Editing a nanobody against an Rha family transcriptional regulator

The target is an Rha family transcriptional regulator, possibly a single domain of it: MKNPFEKLVEHFGSQNATAAALGVKQGTVSGWVRGVHGMAAEVAMRAEIVTNGEIKARDLRPSIPGHAA

The starting nanobody, numbered sequentially like the target: QVQLVESGGGLVQTGDSLRLSCAASGRTSSIDIMGWFRQAPGKERELVAAILPPTGSPYYADFAKGRFTISRDNAKNMLYLRMSSLKPEDTAVYYCAALTFETSGDGKFAAFYWGQGTQVTVSS

Folding the sequences together gives this model.
């Protein structure tokens, strides 16, 4: 399965379009795709809403589910 | 500065239905998305359902599909969540949220506004 951040960018068509849809800077999106930093929980939930569920918040924050589940 | 007030929570039994309401006031023209979220004891807050103004297109999390219905009354700035076939696992604090999307000095800016939450408890 492809990197969920790459899927997110593909959904919107570009990193710039992704940033605009989520209300963040393009550099923030680049950092997600490169794995330099993670996505905040609120931003992940926003992403799930604006993609109509095609990209799930849990997939954008997979490092969280591993801590107990 | 958006104010959100939830109501309709309470104690119900497994299988019951419940309708939550959320009244939005203040700078409601800046609201892009309204939605319902929930946080169960010991869990992270999670999306339940959202609706996109002005089109009114609904989105549901997987666990809510088929049991929950989100709706909005644009004239009254009210958001509703009708929950049916309730289960003990639906026990949580339910929050109304407004996602604003407006341009200001630094460009495009999105923010979350939260209500104080309403408790829903589903007993077995």
């Amino acid at each position: 399965m492809k990197n969920p951040f790459e899927k997110l960018v593909e959904h919107f068509g570009s990193q710039n379009a992704t940033a605009a849809a989520l209300g963040v800077k393009q550099g923030t999106v680049s950092g997600w795709v490169r794995g330099v930093h993670g996505m905040a929980a609120e931003v992940a939930m926003r992403a799930e809403i604006v993609t109509n569920g095609e990209i799930k918040a849990r997939d954008l924050r997979p490092s969280i589910p591993g801590h107990a589940a | 500065q958006v104010q959100l007030v939830e109501s309709g929570g309470g104690l119900v039994q497994t299988g019951d239905s419940l309708r939550l309401s959320c009244a939005a006031s203040g700078r409601t023209s800046s609201i892009d998305i309204m939605g319902w979220f929930r946080q169960a004891p010991g869990k992270e807050r999670e999306l339940v359902a959202a609706i996109l103004p002005p089109t009114g297109s609904p989105y549901y999390a997987d666990f809510a599909k088929g049991r929950f219905t989100i709706s909005r009354d644009n004239a009254k700035n009210m958001l509703y969540l009708r929950m049916s076939s309730l289960k003990p696992e639906d026990t949580a604090v339910y929050y109304c949220a407004a996602l604003t999307f407006e341009t200001s000095g630094d460009g495009k800016f999105a923010a979350f506004y939260w209500g104080q939450g309403t408790q829903v408890t589903v007993s077995s």

All structures and binding outcomes here are computed, and none has experimental support.

What does p.Leu52Gln/p.Phe101Leu do to the starting nanobody? Predicted affinity is higher, and this mutant becomes the working design. In CDR2, Leu52 lay against target Ile49, whereas Gln52 rests on neighboring Val50. In CDR3, Phe101 grazed target Ala20, Ala21 and Gly23, and the more flexible leucine also brushes Leu22 and Arg46. Either edit could account for the gain.

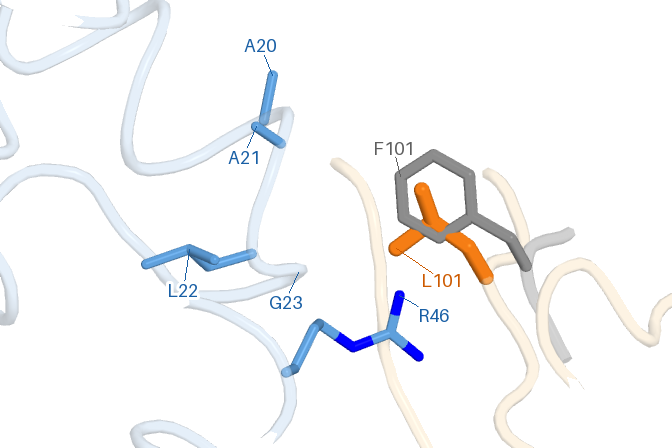
The p.Phe101Leu edit beside target Ala20 to Gly23 and Arg46, with the old side chain gray, the new one orange and target residues blue. The close-ups each come from a single predicted structure, whose polar contacts are dashed; the text follows the consensus of the predictions, so the two can differ.

How does p.Tyr59Asp/p.Leu99Ser fare? Predicted binding is greatly reduced, and the mutant cannot be placed reliably on the target. Tyr59 in CDR2 hydrogen-bonded to target Glu48 and lay against Glu48, Asn52 and Gly53, while Leu99 in CDR3 leaned on target Arg46. Aspartate may repel the glutamate, and serine offers little nonpolar surface.

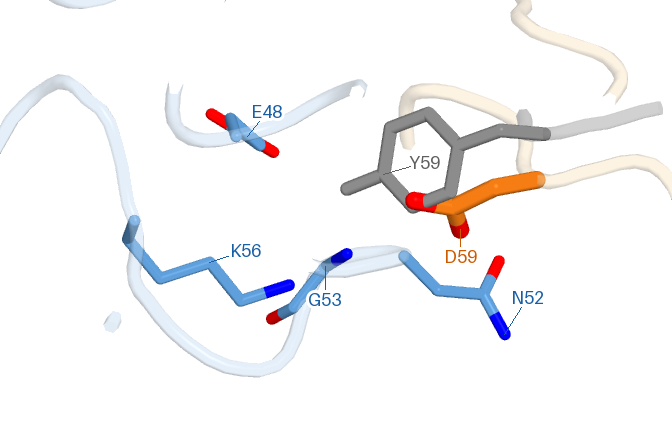
The p.Tyr59Asp edit with target Glu48, Asn52, Gly53 and Lys56.

What about p.Tyr59Thr/p.Lys108Leu/p.Phe109Tyr/p.Phe112Asn? Predicted affinity is much lower, with no dependable binding arrangement. In CDR3, Lys108 and Phe109 only skimmed the target around Gly23, but Phe112 rested on target Glu42. Losing that ring and Tyr59's reach to target Glu48 are plausible costs, though the edits cannot be separated.

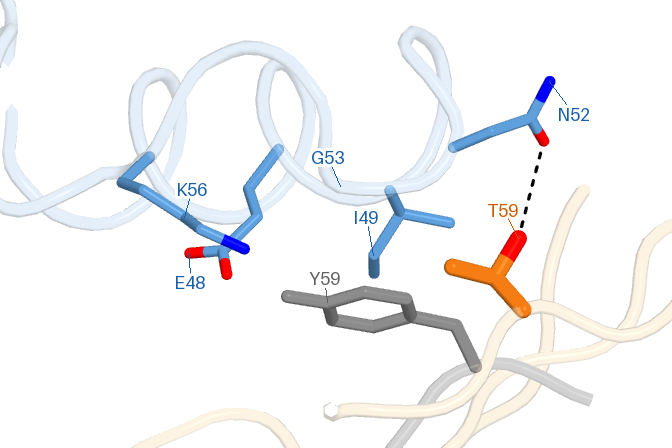
The p.Tyr59Thr edit near target Glu48, Ile49, Asn52, Gly53 and Lys56.

What happens with p.Leu99Phe/p.Thr100Gly in CDR3? Predicted binding is greatly improved, making this the new working design. Leu99 met only target Arg46, but phenylalanine spans Met45, Arg46 and Ile49, a helical surface whose nonpolar atoms suit a broad ring. Thr100's backbone hydrogen bond to Arg46 gives way to a faint glycine contact. Nanobody Ile33 and Leu101 now also press on Arg46, and nanobody Arg45 reaches target Met45. The larger ring and smaller neighbor may together allow a closer fit.

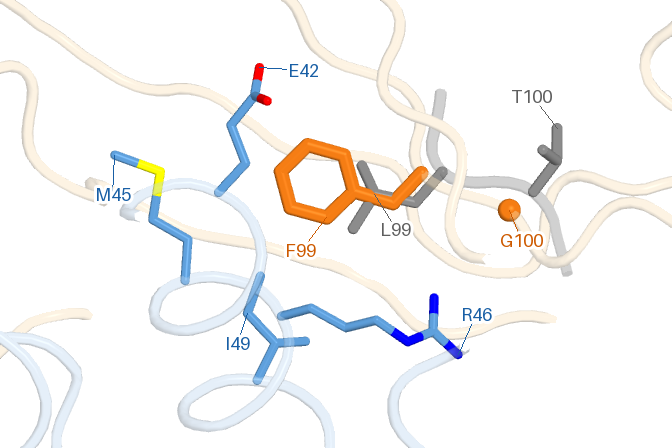
The p.Leu99Phe/p.Thr100Gly edits with target Glu42, Met45, Arg46 and Ile49.

How does p.Tyr59Phe/p.Phe112Tyr compare? Predicted affinity is far lower. Phe59 still lies on target Asn52 and Gly53, but lacks the hydroxyl that bonded to Glu48, and nanobody Leu47 also loses Glu48. Tyr112 keeps the phenylalanine's contacts with target Glu42 and Val43. The missing hydrogen bond is a likely cause, although the hydroxyl added at 112 could contribute.

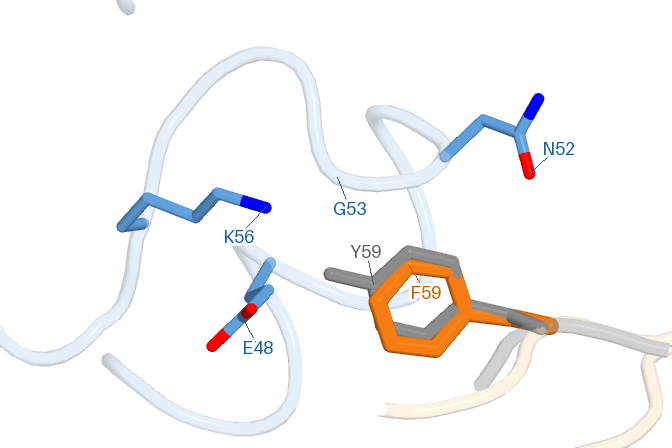
The p.Tyr59Phe edit alongside target Glu48, Asn52, Gly53 and Lys56.

What follows from p.Ser29Phe/p.Gln52Trp/p.Gly100Asp/p.Phe112Gly? Predicted binding is sharply reduced, and the mutant's placement is uncertain. Ser29 in CDR1 had no stable contact, and Gly100 only grazed target Arg46. Gln52, however, lay on target Ile49 in the working design and hydrogen-bonded to its backbone, a fit that bulky tryptophan may disrupt. Glycine at 112 also removes the ring covering target Glu42 and Val43.

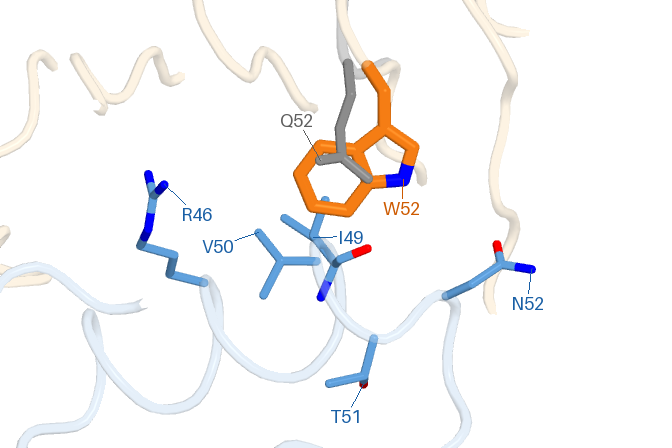
The p.Gln52Trp edit, overlaid on the earlier design's pose, with target Arg46 and Ile49 to Asn52.

What is the effect of p.Asp32Glu/p.Phe112Ile? Predicted affinity is much lower. Glu32 in CDR1 preserves the aspartate's salt bridge to target Arg46, while Ile112 keeps target Glu42 but loses Val43. Nanobody Ile33 leaves Arg46 and Gln52 loses its bond to the target backbone, though Tyr59 gains one to target Lys56. The longer acid or the missing ring may shift the whole fit.

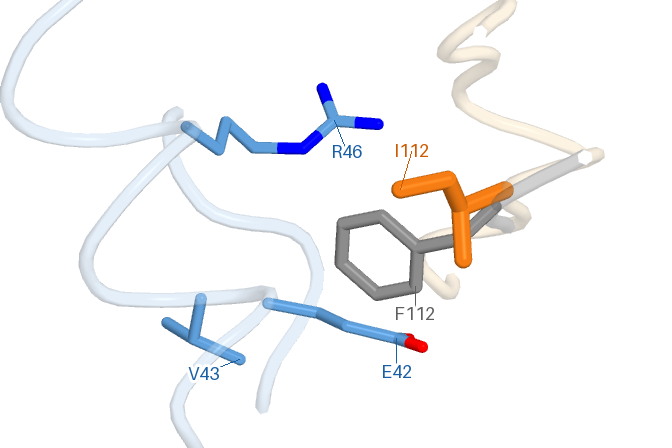
The p.Phe112Ile edit with target Glu42, Val43 and Arg46.

How does the CDR2 pair p.Ser57His/p.Tyr59His do? Predicted binding is essentially unchanged, and the edits are not carried forward. His57 brushes target Asn52, where serine had no lasting contact. His59 gives up the tyrosine's packing against target Asn52 and Gly53, but still lies on Glu48 and hydrogen-bonds to it. A ring able to donate that bond seems to be an adequate substitute here.

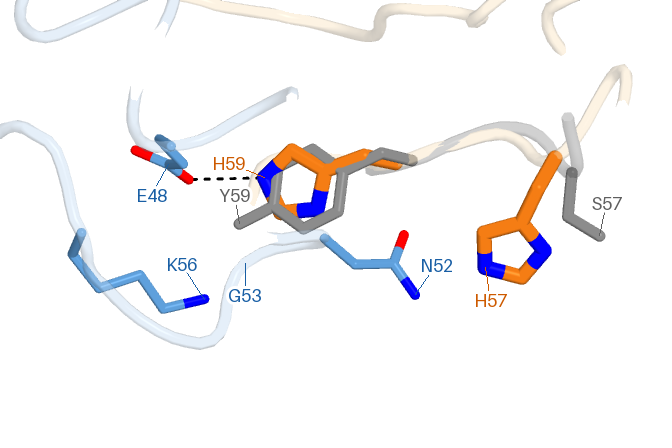
The p.Tyr59His/p.Ser57His edits near target Glu48, Asn52, Gly53 and Lys56.

What does p.Leu101Ile/p.Ala110Val bring? Predicted affinity is substantially lower. Ile101 only skims target Arg46, where leucine sat firmly. Val110 still touches target Gly23 but loses the backbone-to-backbone hydrogen bond Ala110 made there, and nanobody Phe109 comes away from target Val24 and Lys25. Both new side chains branch close to the backbone, which may keep CDR3 from settling against the target loop.

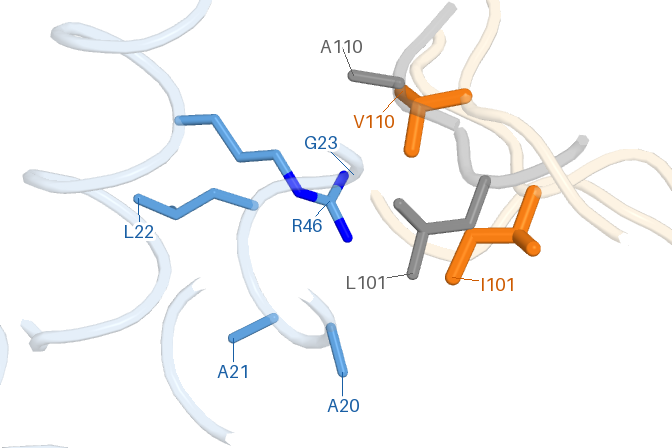
The p.Leu101Ile/p.Ala110Val edits with target Ala20 to Gly23 and Arg46.

And p.Tyr59His/p.Leu101Val? Predicted binding is reduced. The shorter Val101 rests on target Gly23 instead of Arg46, and this time His59 contacts only target Asn52, without the Glu48 bond. Since His59 was tolerated alongside His57, valine is the likelier cause, but the histidine's bond may also depend on its surroundings.

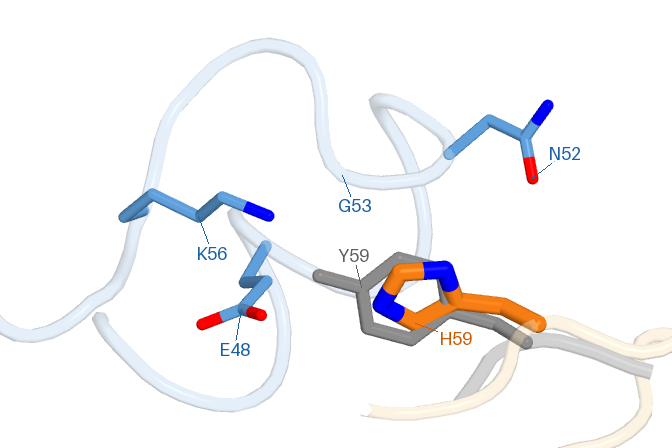
The p.Tyr59His edit beside target Glu48, Asn52, Gly53 and Lys56.

Where does p.Asp32Ile/p.Ala110Lys lead? Predicted affinity is far lower, and the model finds no trustworthy complex. Isoleucine cannot replace Asp32's salt bridge to target Arg46. Lysine puts a long, charged chain where small Ala110 sat backbone to backbone with target Gly23. Either could be damaging.

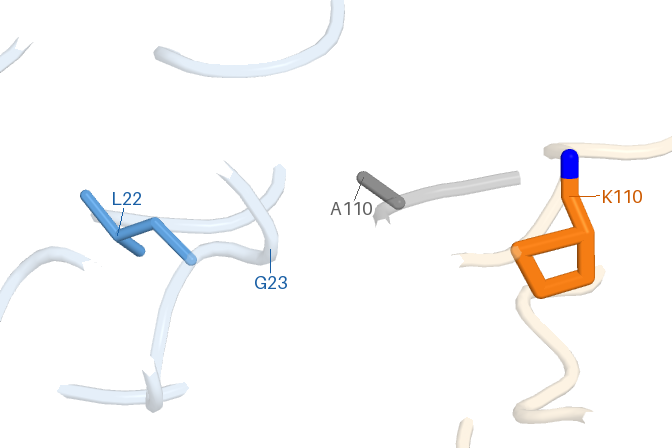
The p.Ala110Lys edit, overlaid on the earlier design's pose, with target Leu22 and Gly23.

How does p.Leu101Asp/p.Ala110Gly turn out? Predicted binding is greatly reduced. Despite its opposite charge, Asp101 only grazes target Arg46, suggesting that leucine's nonpolar bulk suits this spot better. Gly110 keeps the backbone bond to target Gly23 but lacks alanine's packing there. Nanobody Ile33 also loses Arg46, and Phe99 loses target Met45.

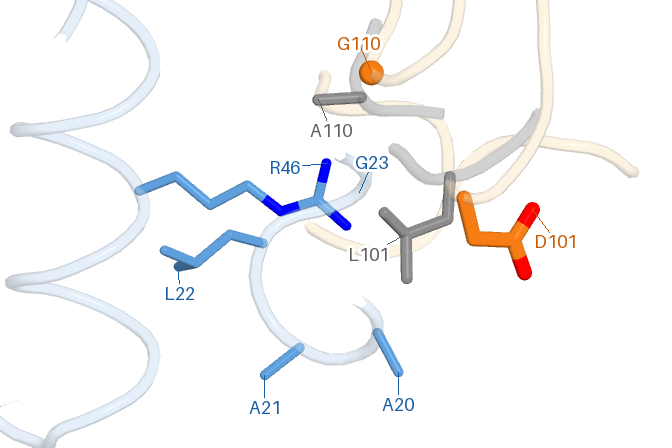
The p.Ala110Gly/p.Leu101Asp edits near target Ala20 to Gly23 and Arg46.

What comes of p.Asp32Asn/p.Leu101Ile/p.Phe109Leu/p.Phe112Leu? Predicted affinity is much lower. Asn32 trades the salt bridge with target Arg46 for a hydrogen bond, and Ile101 again only brushes that arginine. Leu109 gives up the ring's contacts with target Val24 and Lys25, while Leu112 keeps target Glu42 but loses Val43. Framework Trp114 also loses its hydrogen bond to Glu42. Each edit is chemically mild, but their costs may add up.

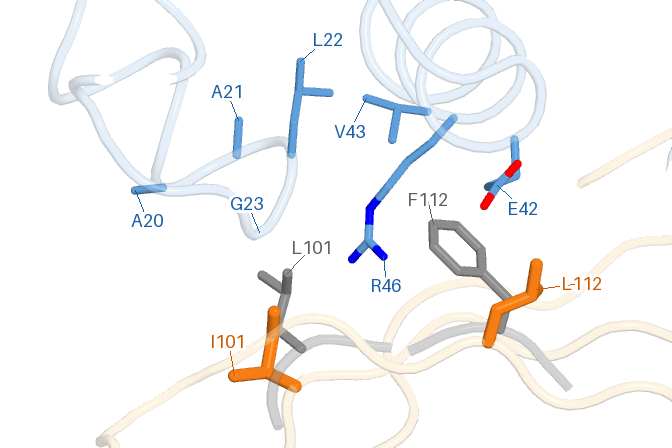
The p.Leu101Ile/p.Phe112Leu edits with target Ala20 to Gly23, Glu42, Val43 and Arg46.

What is the result of p.Tyr59Gly/p.Gly100Ile/p.Leu101Gly/p.Phe109Ile? Predicted binding is heavily reduced, leaving the mutant's position unresolved. The new glycines remove the side chains that met target Glu48 and Arg46. Isoleucine adds bulk at 100, close to Arg46, and replaces the ring that lay on target Val24 and Lys25. No single edit can be blamed.

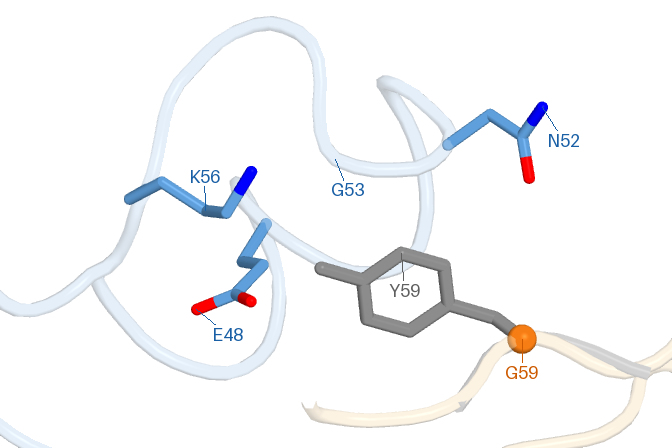
The p.Tyr59Gly edit, overlaid on the earlier design's pose, with target Glu48, Asn52, Gly53 and Lys56.

How does p.Asp32Trp/p.Ile33Met in CDR1 perform? Predicted affinity is far lower, with no reliable docking. Tryptophan replaces the charge that paired with target Arg46 with a large neutral ring. Methionine remains nonpolar, but may fit less snugly than Ile33 did against target Arg46 and Ile49.

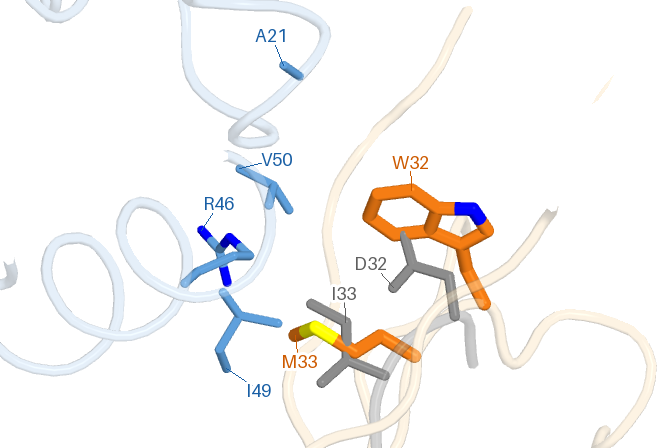
The p.Ile33Met/p.Asp32Trp edits with target Ala21, Arg46, Ile49 and Val50.

What about p.Gly100Leu/p.Phe112Ile? Predicted binding is greatly reduced. Leu100 loses even the glycine's light touch on target Arg46, and Ile112 again holds target Glu42 without Val43. As in the earlier Ile112 mutant, Gln52's bond to the target backbone disappears and Tyr59 bonds to target Lys56. The repeated pattern points toward the shared isoleucine, without clearing Leu100.

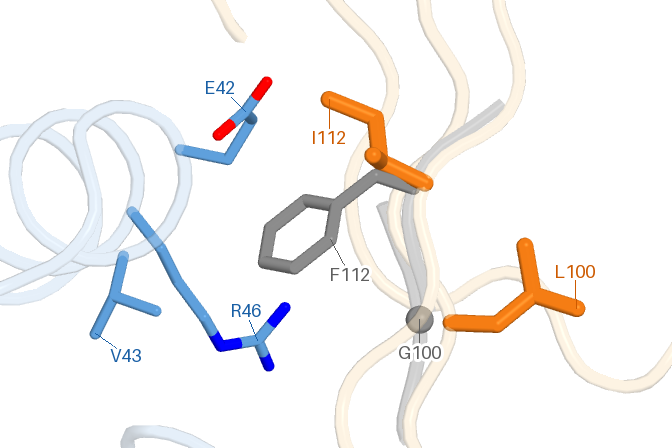
The p.Phe112Ile/p.Gly100Leu edits beside target Glu42, Val43 and Arg46.

What does p.Gln52Ile/p.Phe112Arg do? Predicted affinity is much lower. Ile52 still lies on target Ile49, but its side chain cannot make glutamine's hydrogen bond. Arg112 rests against target Glu42 without forming a salt bridge and loses Val43, while nanobody Phe99 leaves target Met45. An opposite charge nearby appears to be no sure replacement for a well-fitted ring.

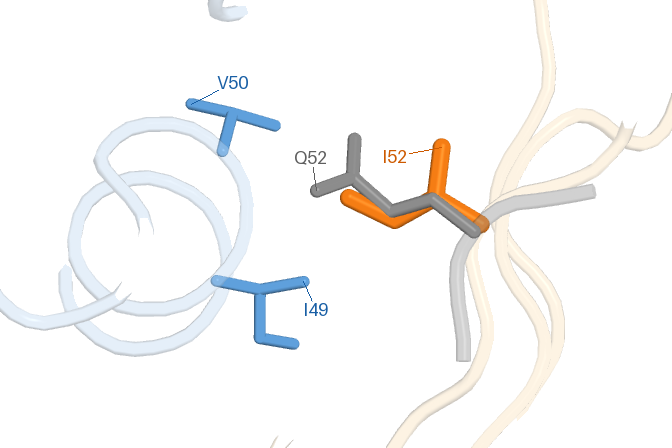
The p.Gln52Ile edit with target Ile49 and Val50.

How does p.Phe99Val/p.Phe112Trp fare? Predicted binding is sharply reduced. Val99 reaches only target Arg46, giving up Met45 and Ile49. Trp112 keeps target Glu42 but exchanges Val43 for Arg46, and nanobody Phe109 loses target Val24 and Lys25. Shrinking 99 probably undoes useful packing, and the larger ring at 112 may displace the loop as well.

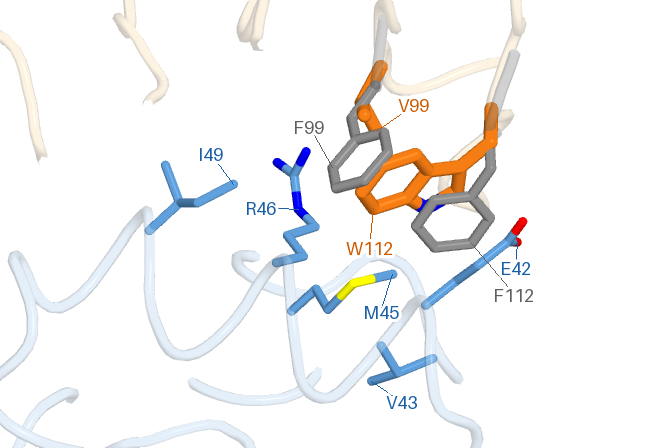
The p.Phe112Trp/p.Phe99Val edits with target Glu42, Val43, Met45, Arg46 and Ile49.

What happens with p.Pro53Leu/p.Ser57His/p.Tyr59His/p.Thr103Pro? Predicted affinity is higher, and this mutant becomes the working design. As before, His57 brushes target Asn52, and His59 keeps the Glu48 bond while giving up Asn52 and Gly53. Nanobody Gln52 gains a hydrogen bond to target Asn52. The histidine pair alone was neutral, which implicates Leu53 in CDR2, Pro103 in CDR3 or both. Neither position has a lasting target contact before or after, so an effect on loop shape is possible but unproven. Nanobody Arg45 loses target Met45, as it did in many poorer mutants, so that contact seems dispensable.

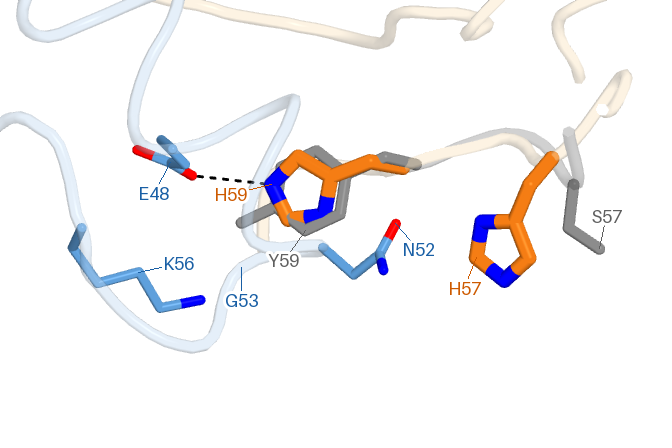
The p.Tyr59His/p.Ser57His edits with target Glu48, Asn52, Gly53 and Lys56.

Which design is best overall? It is this last mutant, with a confidently modelled interface and predicted affinity far higher than at the start. It carries p.Leu52Gln/p.Pro53Leu/p.Ser57His/p.Tyr59His/p.Leu99Phe/p.Thr100Gly/p.Phe101Leu/p.Thr103Pro.

Its sequence is: QVQLVESGGGLVQTGDSLRLSCAASGRTSSIDIMGWFRQAPGKERELVAAIQLPTGHPHYADFAKGRFTISRDNAKNMLYLRMSSLKPEDTAVYYCAAFGLEPSGDGKFAAFYWGQGTQVTVSS

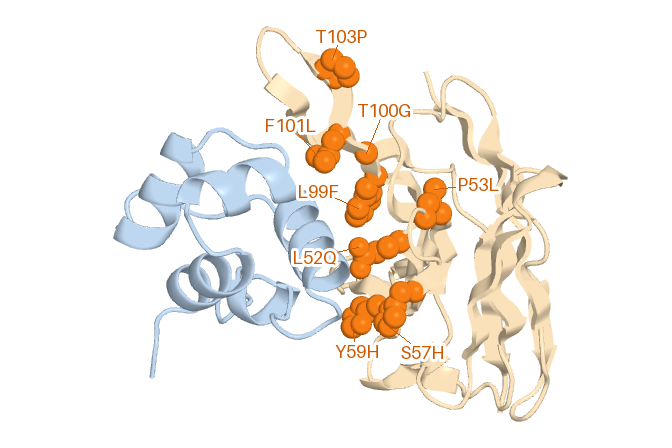
The whole final complex, with the target pale blue, the nanobody pale orange and side chains that differ from the start as orange spheres.

What does this target want from a binder? With the caution that every mutant combined edits, the predictions favor close nonpolar cover of the target helix from Glu42 to Ile49. Nanobody Phe99 spans Met45, Arg46 and Ile49, with small Gly100 beside it, Leu101 on Arg46 and Phe112 on Glu42 and Val43. Nanobody Ile33, Phe37, Leu47, Ala50 and Trp114 complete that surface.

The predictions also favor specific polar partners: nanobody Asp32 for target Arg46, Gln52 for the target's Ile49 backbone and Asn52, and a hydrogen-bonding ring at 59, tyrosine or histidine, for target Glu48. Along the target loop from Gly23 to Lys25, they favor the nanobody's Phe109 ring and a compact Ala110 that lets the backbones meet.

On the nanobody, they argue against replacing Asp32 or Phe112, even conservatively, shrinking 99, adding bulk at 100 or 110, shortening or reshaping Leu101, losing the hydrogen bond at 52 or 59, and trading good packing for a charge that merely looks complementary.